The starting design is a 68-residue, three-helix minibinder modelled against a STAS/SEC14 domain-containing protein from Hymenobacteraceae.

Target sequence: MWQTGREKPIPAVGRDETRMILFSNGLITLDYNPATDIMTVGLPDIRTFSAVEVERALQVVVETITSYDIKKLLIDSSQAVVEVDDATYRLIILGFSQALAKTRLQYVARVESARQQQEDRAARVTEEAKRKGALSITHRNFPNAAEALEWLQAQ

Starting binder: QSILAEFYKDKELARAYAAEALEGFEKTLAELLEDAASGKKTPEELEKQLPVAKRYLRVYRVLAEIAQ

A model of the two together, with the target as the first chain:
């Protein structure tokens, strides 16, 4: 039976219509497709959330990947608004990257936001994270979710 | 794992998602068997379908354990 207040999508085509929500709260929703082994997480405007809340949400992403042995992650940052200082941002992202490196995750596709300064910082910190520990994870940025999804599906 | 167990502390939610995963497993198996019987798929094409069934089964196993 469906959860209260949510309507199950009507399948239109075969295996691609069986998405599953593995976790949801006010900050993130984890949408997993077992047919493609792709989990999608959308990052919202996080200006009203504390650094601790964001760190915990990222820990949930890592635990979910580990529990379900997920190989492909789509991070949709298109709507993300992040106004934390550089030092805090760096610690959060390095911690997340180091935790992902301990999973069996293979591919990360990230959808860029429209905020160029935000994207410049993300690129600098991501490059540092790669140097420090995520050697086996292939990461690419995309301008939209459709291209990110297409790339992950080809992997 | 403790975070996922805390999220699913309402066992009915875990059971509902487990049932959905089991249904996905059953449908994937049925398609695999039908494709094999039809002779329209190569052994390699059939082998690519097997991981899908395994992923549905893993989701089922994790949720069923939480729901105990």
């Amino acid at each position: 039976m469906w959860q209260t207040g949510r309507e199950k999508p009507i399948p239109a085509v075969g295996r691609d219509e069986t998405r599953m929500i593995l976790f949801s709260n006010g900050l993130i929703t984890l949408d997993y497709n077992p047919a493609t082994d792709i989990m999608t997480v959308g990052l919202p405007d996080i200006r009203t959330f504390s650094a601790v809340e964001v760190e915990r949400a990222l820990q949930v992403v890592v635990e979910t990947i580990t529990s379900y042995d997920i190989k492909k992650l789509l991070i949709d940052s298109s709507q993300a608004v992040v106004e934390v200082d550089d030092a805090t941002y760096r610690l959060i992202i390095l911690g997340f990257s180091q935790a992902l490196a301990k999973t069996r995750l293979q591919y990360v596709a990230r959808v860029e936001s429209a905020r160029q300064q935000q994207e410049d910082r993300a690129a600098r910190v991501t490059e540092e994270a790669k140097r420090k520990g995520a050697l086996s994870i292939t990461h690419r940025n995309f301008p939209n979710a459709a291209e990110a999804l297409e790339w992950l599906q080809a992997q | 794992q403790s975070i996922l167990a805390e999220f699913y502390k309402d066992k009915e939610l875990a059971r509902a998602y487990a049932a959905e995963a089991l249904e996905g497993f059953e449908k994937t198996l049925a398609e695999l068997l039908e494709d094999a019987a039809s002779g329209k798929k190569t052994p390699e094409e059939l082998e690519k379908q097997l991981p899908v069934a395994k992923r549905y089964l893993r989701v089922y196993r994790v949720l069923a354990e939480i729901a105990q």

Helix 1 of the binder lies against the target's Phe23, Ser24, Gln59, Val60 and Glu63, and helix 2 touches target Met20. Helix 3 covers a largely hydrophobic patch formed by the target's Met20, Tyr32, Pro34 and Tyr68, with arginines reaching its polar rim. All structures and binding effects here are computed, not measured. Each mutant is built on the current lead, the best design so far, and compared with it.

## Mutant 1: T28S+Y56W

T28S+Y56W is expected to enhance affinity, and becomes the current lead. In helix 3, Tyr56 rests on the target's Thr18 and Pro34; the larger Trp56 keeps both and also reaches target Met20. Position 28, in helix 2, has no lasting target contact with either side chain. Extra hydrophobic burial is the likely explanation, though the two mutations are not separated.

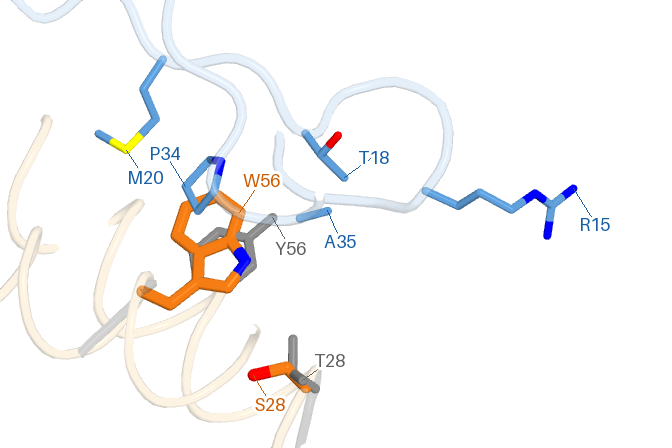
T28S+Y56W near target Thr18, Met20 and Pro34, with old side chains in gray, new ones in orange and target residues in blue. Dashes in these pictures mark polar contacts in a single prediction; the discussion ignores those that don't recur across predictions.

## Mutant 2: I3K

I3K is predicted to leave binding about the same, and is not kept. In helix 1, Ile3 lies against target Gln59 and Val60 and makes a backbone hydrogen bond to Glu63. Lys3 retains Val60 and leans on target Arg56, where added packing may offset the repulsion between positive charges.

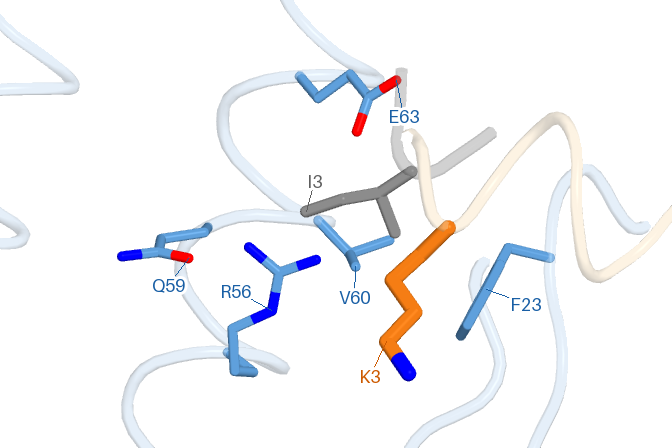
I3K beside target Arg56, Gln59, Val60 and Glu63.

## Mutant 3: L4H

With L4H, affinity is expected to hold steady, so the lead stands. Leu4 touches target Phe23 and Glu63, whereas His4 hydrogen-bonds to target Thr64 and meets Tyr68. The hydrogen bonds from binder residues 2 to 4 to target Glu63 disappear, so helix 1 seems to trade one set of contacts for a comparable one.

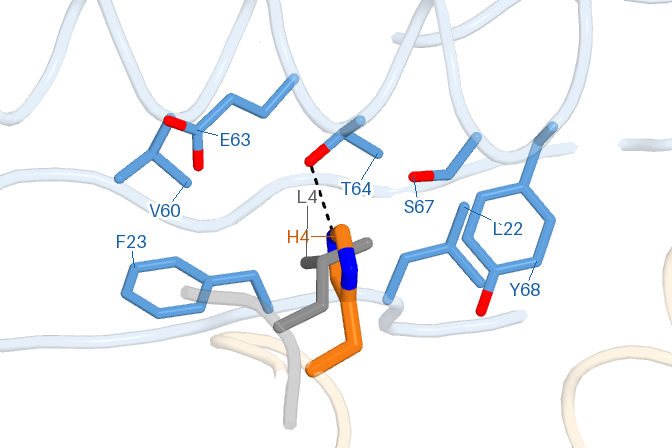
L4H among target Phe23, Glu63, Thr64 and Tyr68.

## Mutant 4: A16K+A21H

A16K+A21H is predicted to diminish binding sharply, and is discarded. These helix 2 alanines only graze the target, Ala16 at Pro9 and Ala21 at Met20. The mutant cannot be placed reliably on the target. A larger side chain may crowd the interface, but either mutation could be responsible.

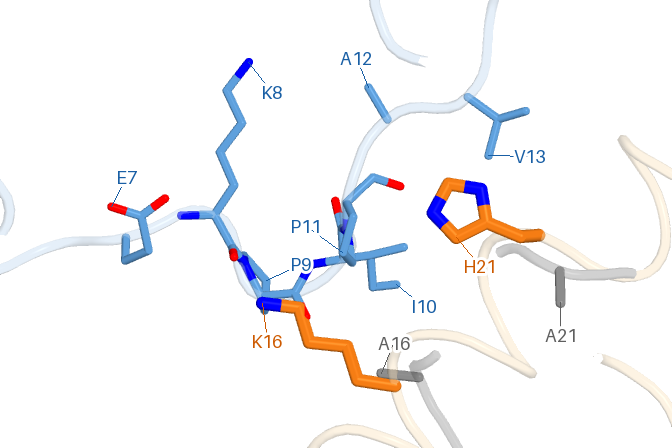
A16K+A21H laid onto the lead's pose, near target residues Glu7 to Val13.

## Mutant 5: I3M+V59W

I3M+V59W is expected to reduce affinity greatly, and is dropped. In the lead, Val59 of helix 3 nestles among target Met20, Tyr32 and Tyr68. The mutant docks differently: Trp59 meets target Gln59, Val62, Glu63 and Ala99, while Met3 loses Ile3's hold on the target. The indole is probably too large for the original pocket, although I3M may contribute.

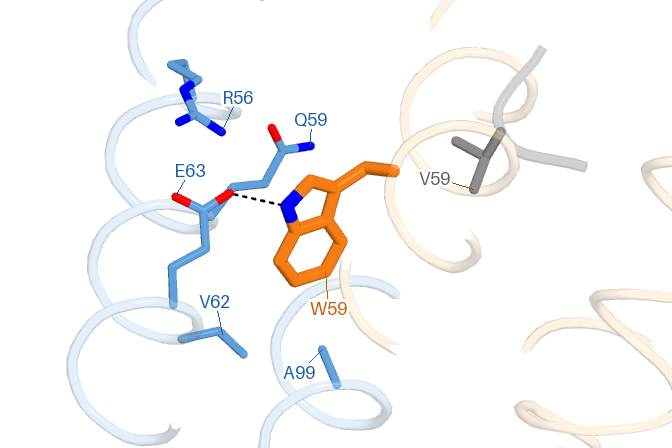
V59W near target Gln59, Val62, Glu63 and Ala99, with the old binder laid onto the new pose.

## Mutant 6: F7W

For F7W, predicted binding is essentially unchanged, and Phe7 stays. This helix 1 phenylalanine contacts target Phe23 and Ser24; Trp7 contacts only Phe23. The site appears to accept a larger aromatic ring without rewarding it.

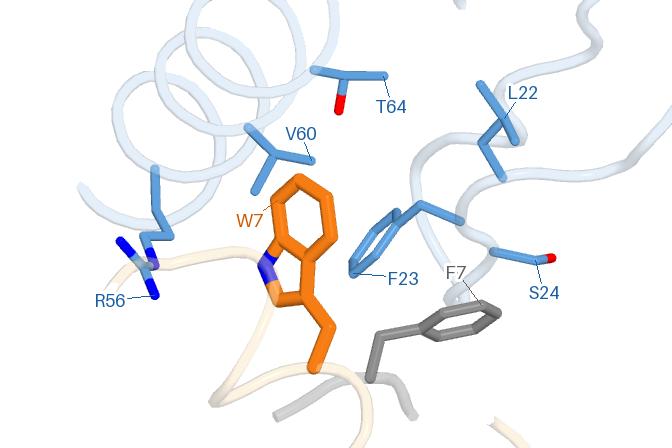
F7W next to target Phe23 and Ser24.

## Mutant 7: V59S+L63D

V59S+L63D is predicted to diminish binding severely, and is set aside. The binder shifts, and Ser59 keeps target Met20 and Tyr68 but loses Tyr32. Further along helix 3, Leu63 only brushes Met20 and Tyr68, while Asp63 hydrogen-bonds to Tyr68. That bond probably cannot repay the cost of stripping water from polar groups on a hydrophobic patch.

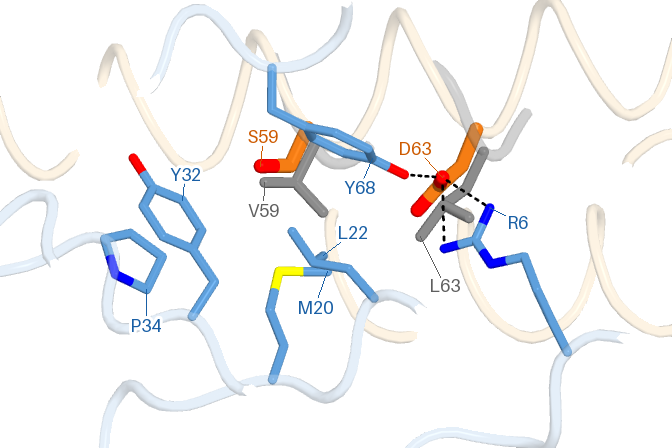
V59S+L63D facing target Met20, Tyr32 and Tyr68.

## Mutant 8: A16N

A16N is expected to make little difference to affinity, and is not adopted. Ala16 skims target Pro9, and Asn16 makes no lasting contact. This tolerance points toward A21H as the problem in mutant 4, although lysine at position 16 is not tested alone.

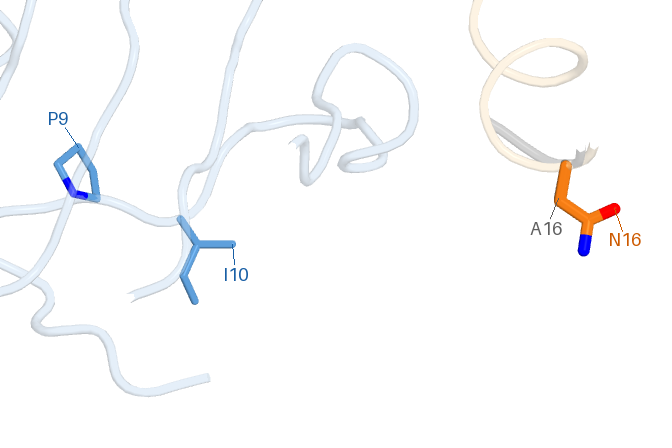
A16N near target Pro9 and Ile10.

## Mutant 9: W56F

W56F is predicted to diminish binding, so Trp56 remains. Like the original tyrosine, Phe56 touches target Thr18 and Pro34 but falls short of Met20. Binder Leu4 also loses its backbone hydrogen bond to target Glu63. This single mutation supports the idea that tryptophan's extra reach matters.

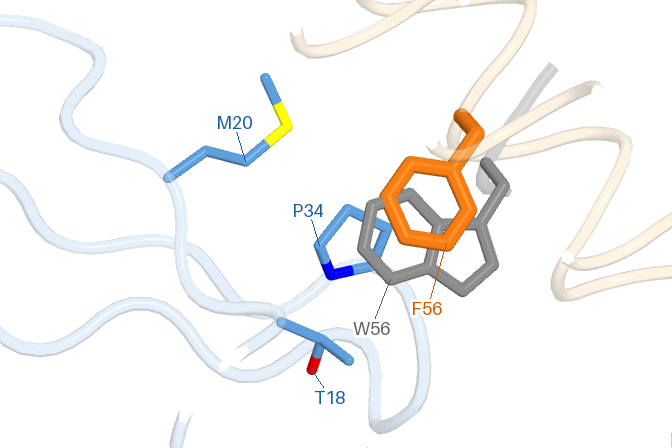
W56F against target Thr18, Met20 and Pro34.

## Mutant 10: E20A

Affinity is expected to stay level with E20A, which is not carried forward. In helix 2, Glu20 leans on target Met20, while Ala20 touches target Pro11 instead. The glutamate's charge and length seem dispensable here.

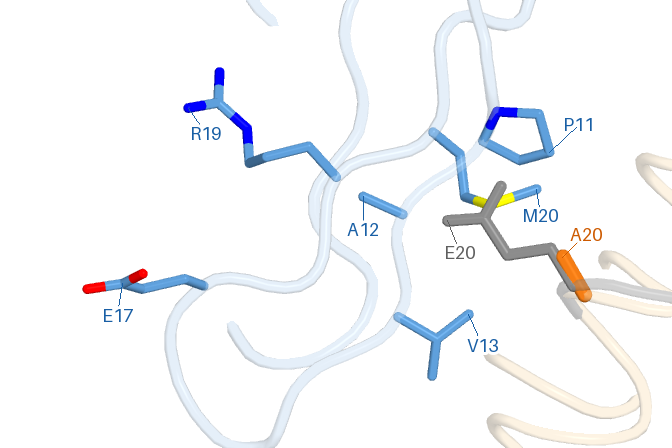
E20A near target Pro11 and Met20.

## Mutant 11: E26R+V59I

E26R+V59I is predicted to boost binding, and takes over as the current lead. Ile59 keeps valine's contacts with target Met20, Tyr32 and Tyr68, and its extra carbon brings Leu22 within reach. Binder Arg55 gains a salt bridge to target Asp37 while losing a hydrogen bond to the Ala35 backbone. Position 26, in helix 2, stays off the target. Better pocket filling is a plausible cause, but an indirect effect of Arg26 cannot be excluded.

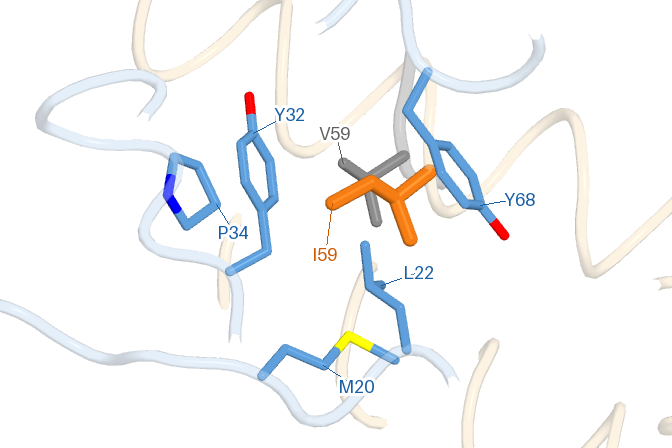
V59I among target Met20, Leu22, Tyr32 and Tyr68.

## Mutant 12: A21Y+I59M

A21Y+I59M is expected to reduce affinity markedly, and is dropped. Both original residues rest on target Met20, with Ile59 filling the adjoining pocket. No reliable binding mode emerges for the mutant. Tyrosine may be too bulky for alanine's space, or flexible methionine may fit less well than branched isoleucine.

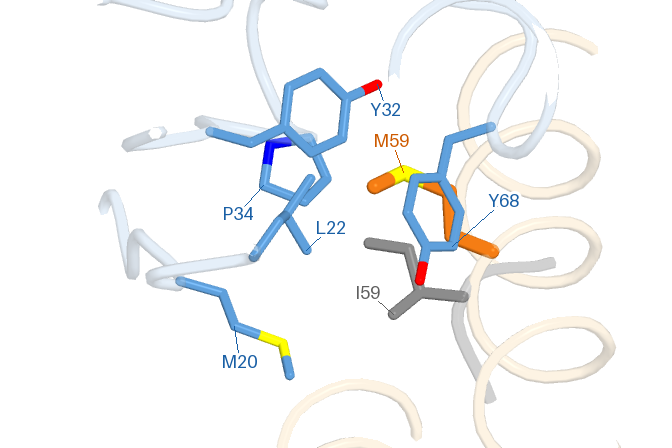
I59M laid onto the lead's pose, near target Met20, Leu22, Tyr32 and Tyr68.

## Mutant 13: F7M+L63F

For F7M+L63F, the change is predicted to diminish binding, and the lead stands. Met7 keeps target Phe23 and adds Val60, while Phe63 presses on target Met20, which Leu63 only grazes. However, binder Ser2 and Ile3 lose their hydrogen bonds to target Glu63. Mutant 3 tolerates that loss, so the contacts do not fully explain this result.

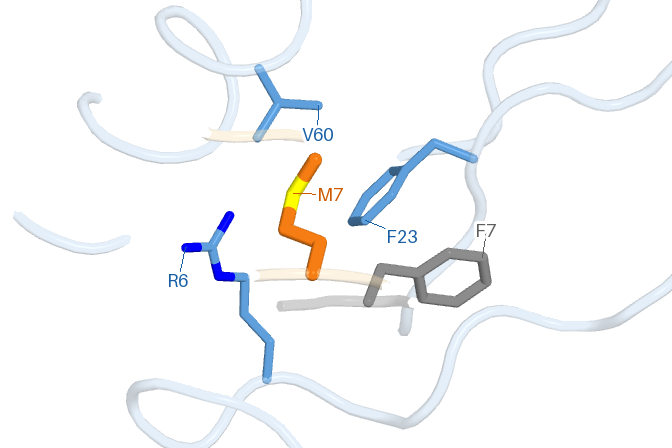
F7M near target Phe23 and Val60, with the old binder laid onto the new pose.

## Mutant 14: W56L+I59F

W56L+I59F is expected to reduce affinity drastically, and is discarded. Trp56 and Ile59 together cover the patch around target Met20, and without them the binder has no dependable placement. Leucine probably covers too little, while a rigid phenyl ring may overfill the pocket. Hydrophobicity alone does not seem sufficient.

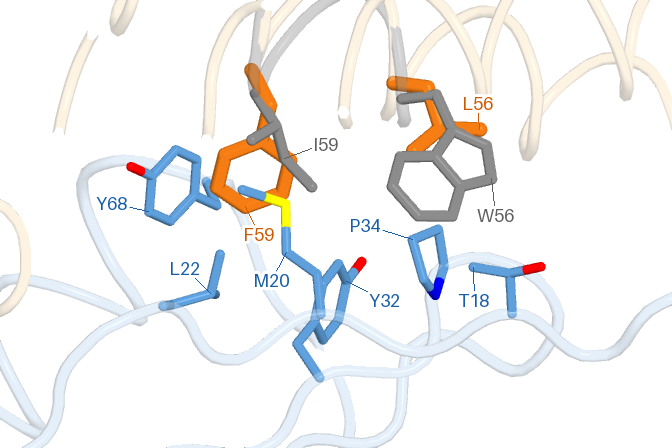
W56L+I59F laid onto the lead's pose, near target Thr18, Met20, Tyr32, Pro34 and Tyr68.

## Mutant 15: F7H+R55N

F7H+R55N is predicted to diminish binding substantially, and is not kept. His7 still touches target Phe23. In helix 3, Asn55 preserves arginine's hydrogen bond to the target Pro34 backbone, but being short and neutral, it loses the salt bridge to Asp37. The binder shifts, and its Arg58 gives up a salt bridge to target Asp69 and nears positively charged Lys71. Poorer charge pairing is a likely cause, though the more polar His7 may share responsibility.

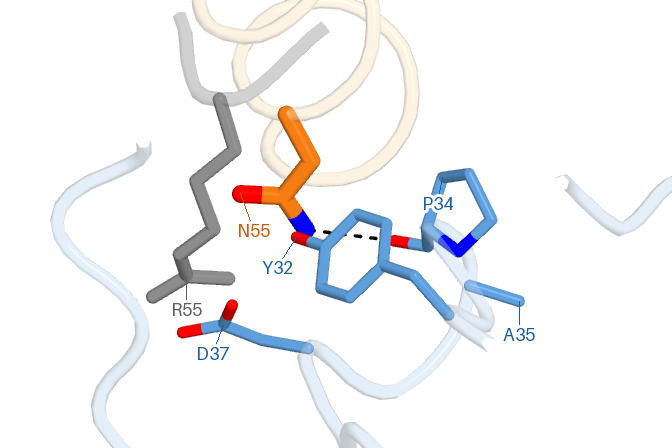
R55N beside target Pro34, Ala35 and Asp37.

## Mutant 16: L33E

L33E is expected to reduce affinity steeply, so Leu33 stays. This helix 2 leucine has no lasting target contact, yet the mutant cannot be docked with confidence. The contacts offer no explanation; perhaps a charge here disrupts packing between the binder's own helices.

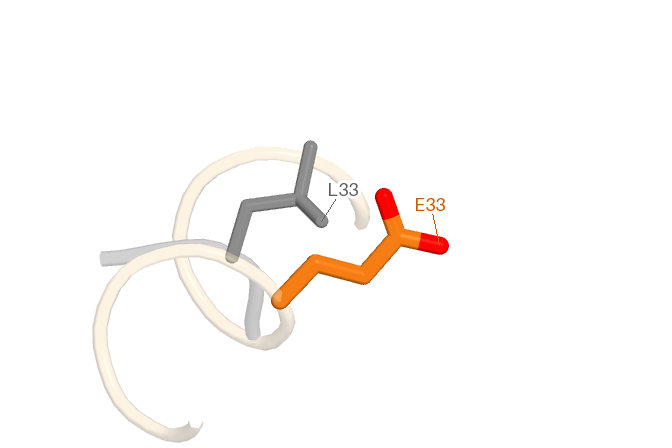
L33E laid onto the lead's pose, with no target residue close enough to draw.

## Mutant 17: A53V

A53V is predicted to boost binding, and becomes the current lead. Neither alanine nor valine at this helix 3 position contacts the target steadily, so the interface does not account for the gain. Valine might firm up the binder's own packing.

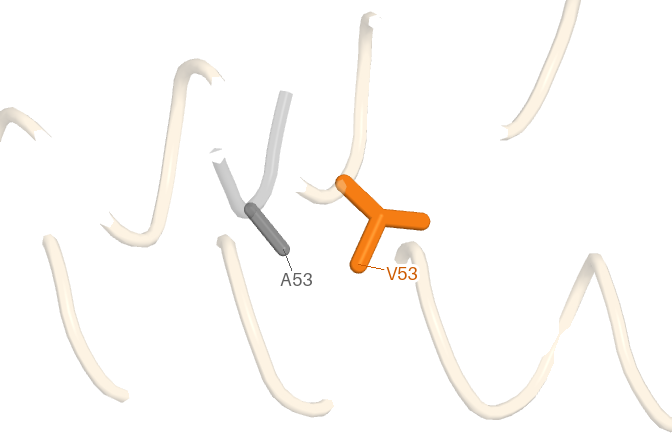
A53V, with no target residue close enough to draw.

## Mutant 18: K27Y+I59W

K27Y+I59W is expected to reduce affinity by a wide margin, and is dropped. In helix 2, Lys27 forms a salt bridge with target Glu17 that tyrosine cannot make, and tryptophan again probably overfills the pocket occupied by Ile59. The mutant has no reliable placement, so the two effects cannot be disentangled.

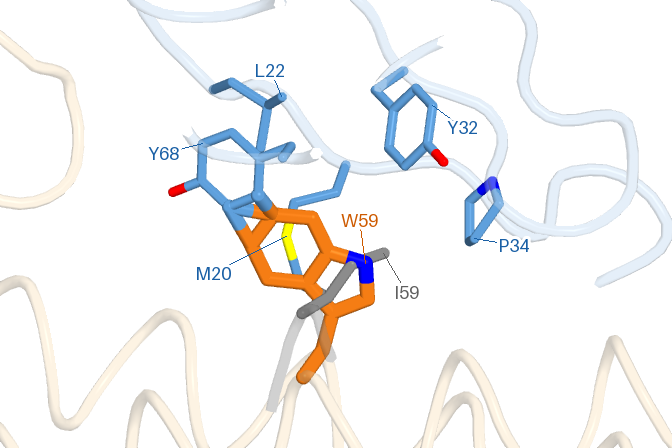
I59W near target Met20, Leu22, Tyr32 and Tyr68.

## Mutant 19: Y8F

Y8F is expected to enhance affinity, and is carried forward. In helix 1, Tyr8 hydrogen-bonds to the backbone of target Leu22. Phe8 lacks the hydroxyl and only brushes that residue, but binder Tyr17 now settles against it. The new packing may be worth more than a hydrogen bond that competes with water.

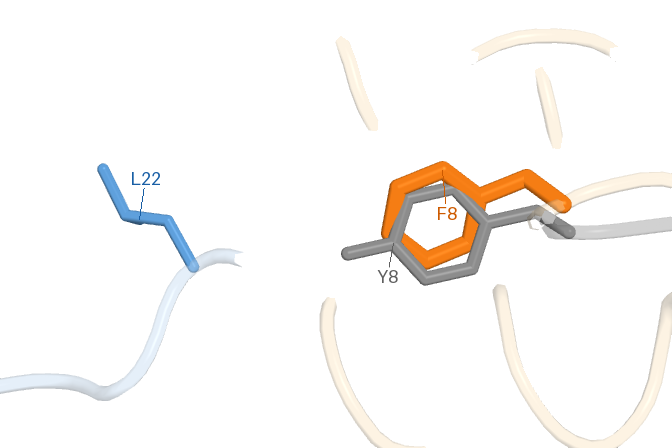
Y8F beside target Leu22.

## The resulting design

Mutant 19 is the best design overall, combining Y8F+E26R+T28S+A53V+Y56W+V59I. It is predicted to bind far better than the start, with a confidently modelled interface.

Final binder: QSILAEFFKDKELARAYAAEALEGFRKSLAELLEDAASGKKTPEELEKQLPVVKRWLRIYRVLAEIAQ

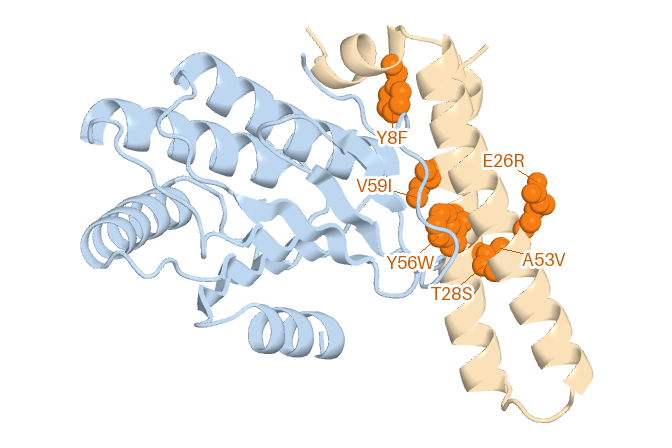
The final complex, with the target in pale blue, the binder in pale orange and side chains that differ from the start as orange spheres.

## What this target wants

The predictions favor close hydrophobic coverage of the target's Met20, Leu22, Tyr32, Pro34 and Tyr68, carried mainly by binder positions 56 and 59. Position 56 does best with tryptophan, whose broad ring spans target Thr18, Met20 and Pro34. Position 59 suits a compact, branched side chain, with isoleucine in the best design. Serine, methionine, phenylalanine and tryptophan all fare badly there, though always alongside a second mutation.

At the rim, the models favor keeping binder Arg55 near target Asp37, Arg58 near Asp69 and Lys27 near Glu17. In helix 1, they favor phenylalanine or tryptophan at position 7, against target Phe23, and phenylalanine over tyrosine at position 8. Binder positions 3, 4, 16 and 20 each tolerate a substitution without predicted gain.

Paired mutations suggest avoiding bulk at binder position 21 and negative charge at position 63. Residues off the interface matter too: the predictions favor valine over alanine at position 53, and strongly favor leucine over glutamate at position 33.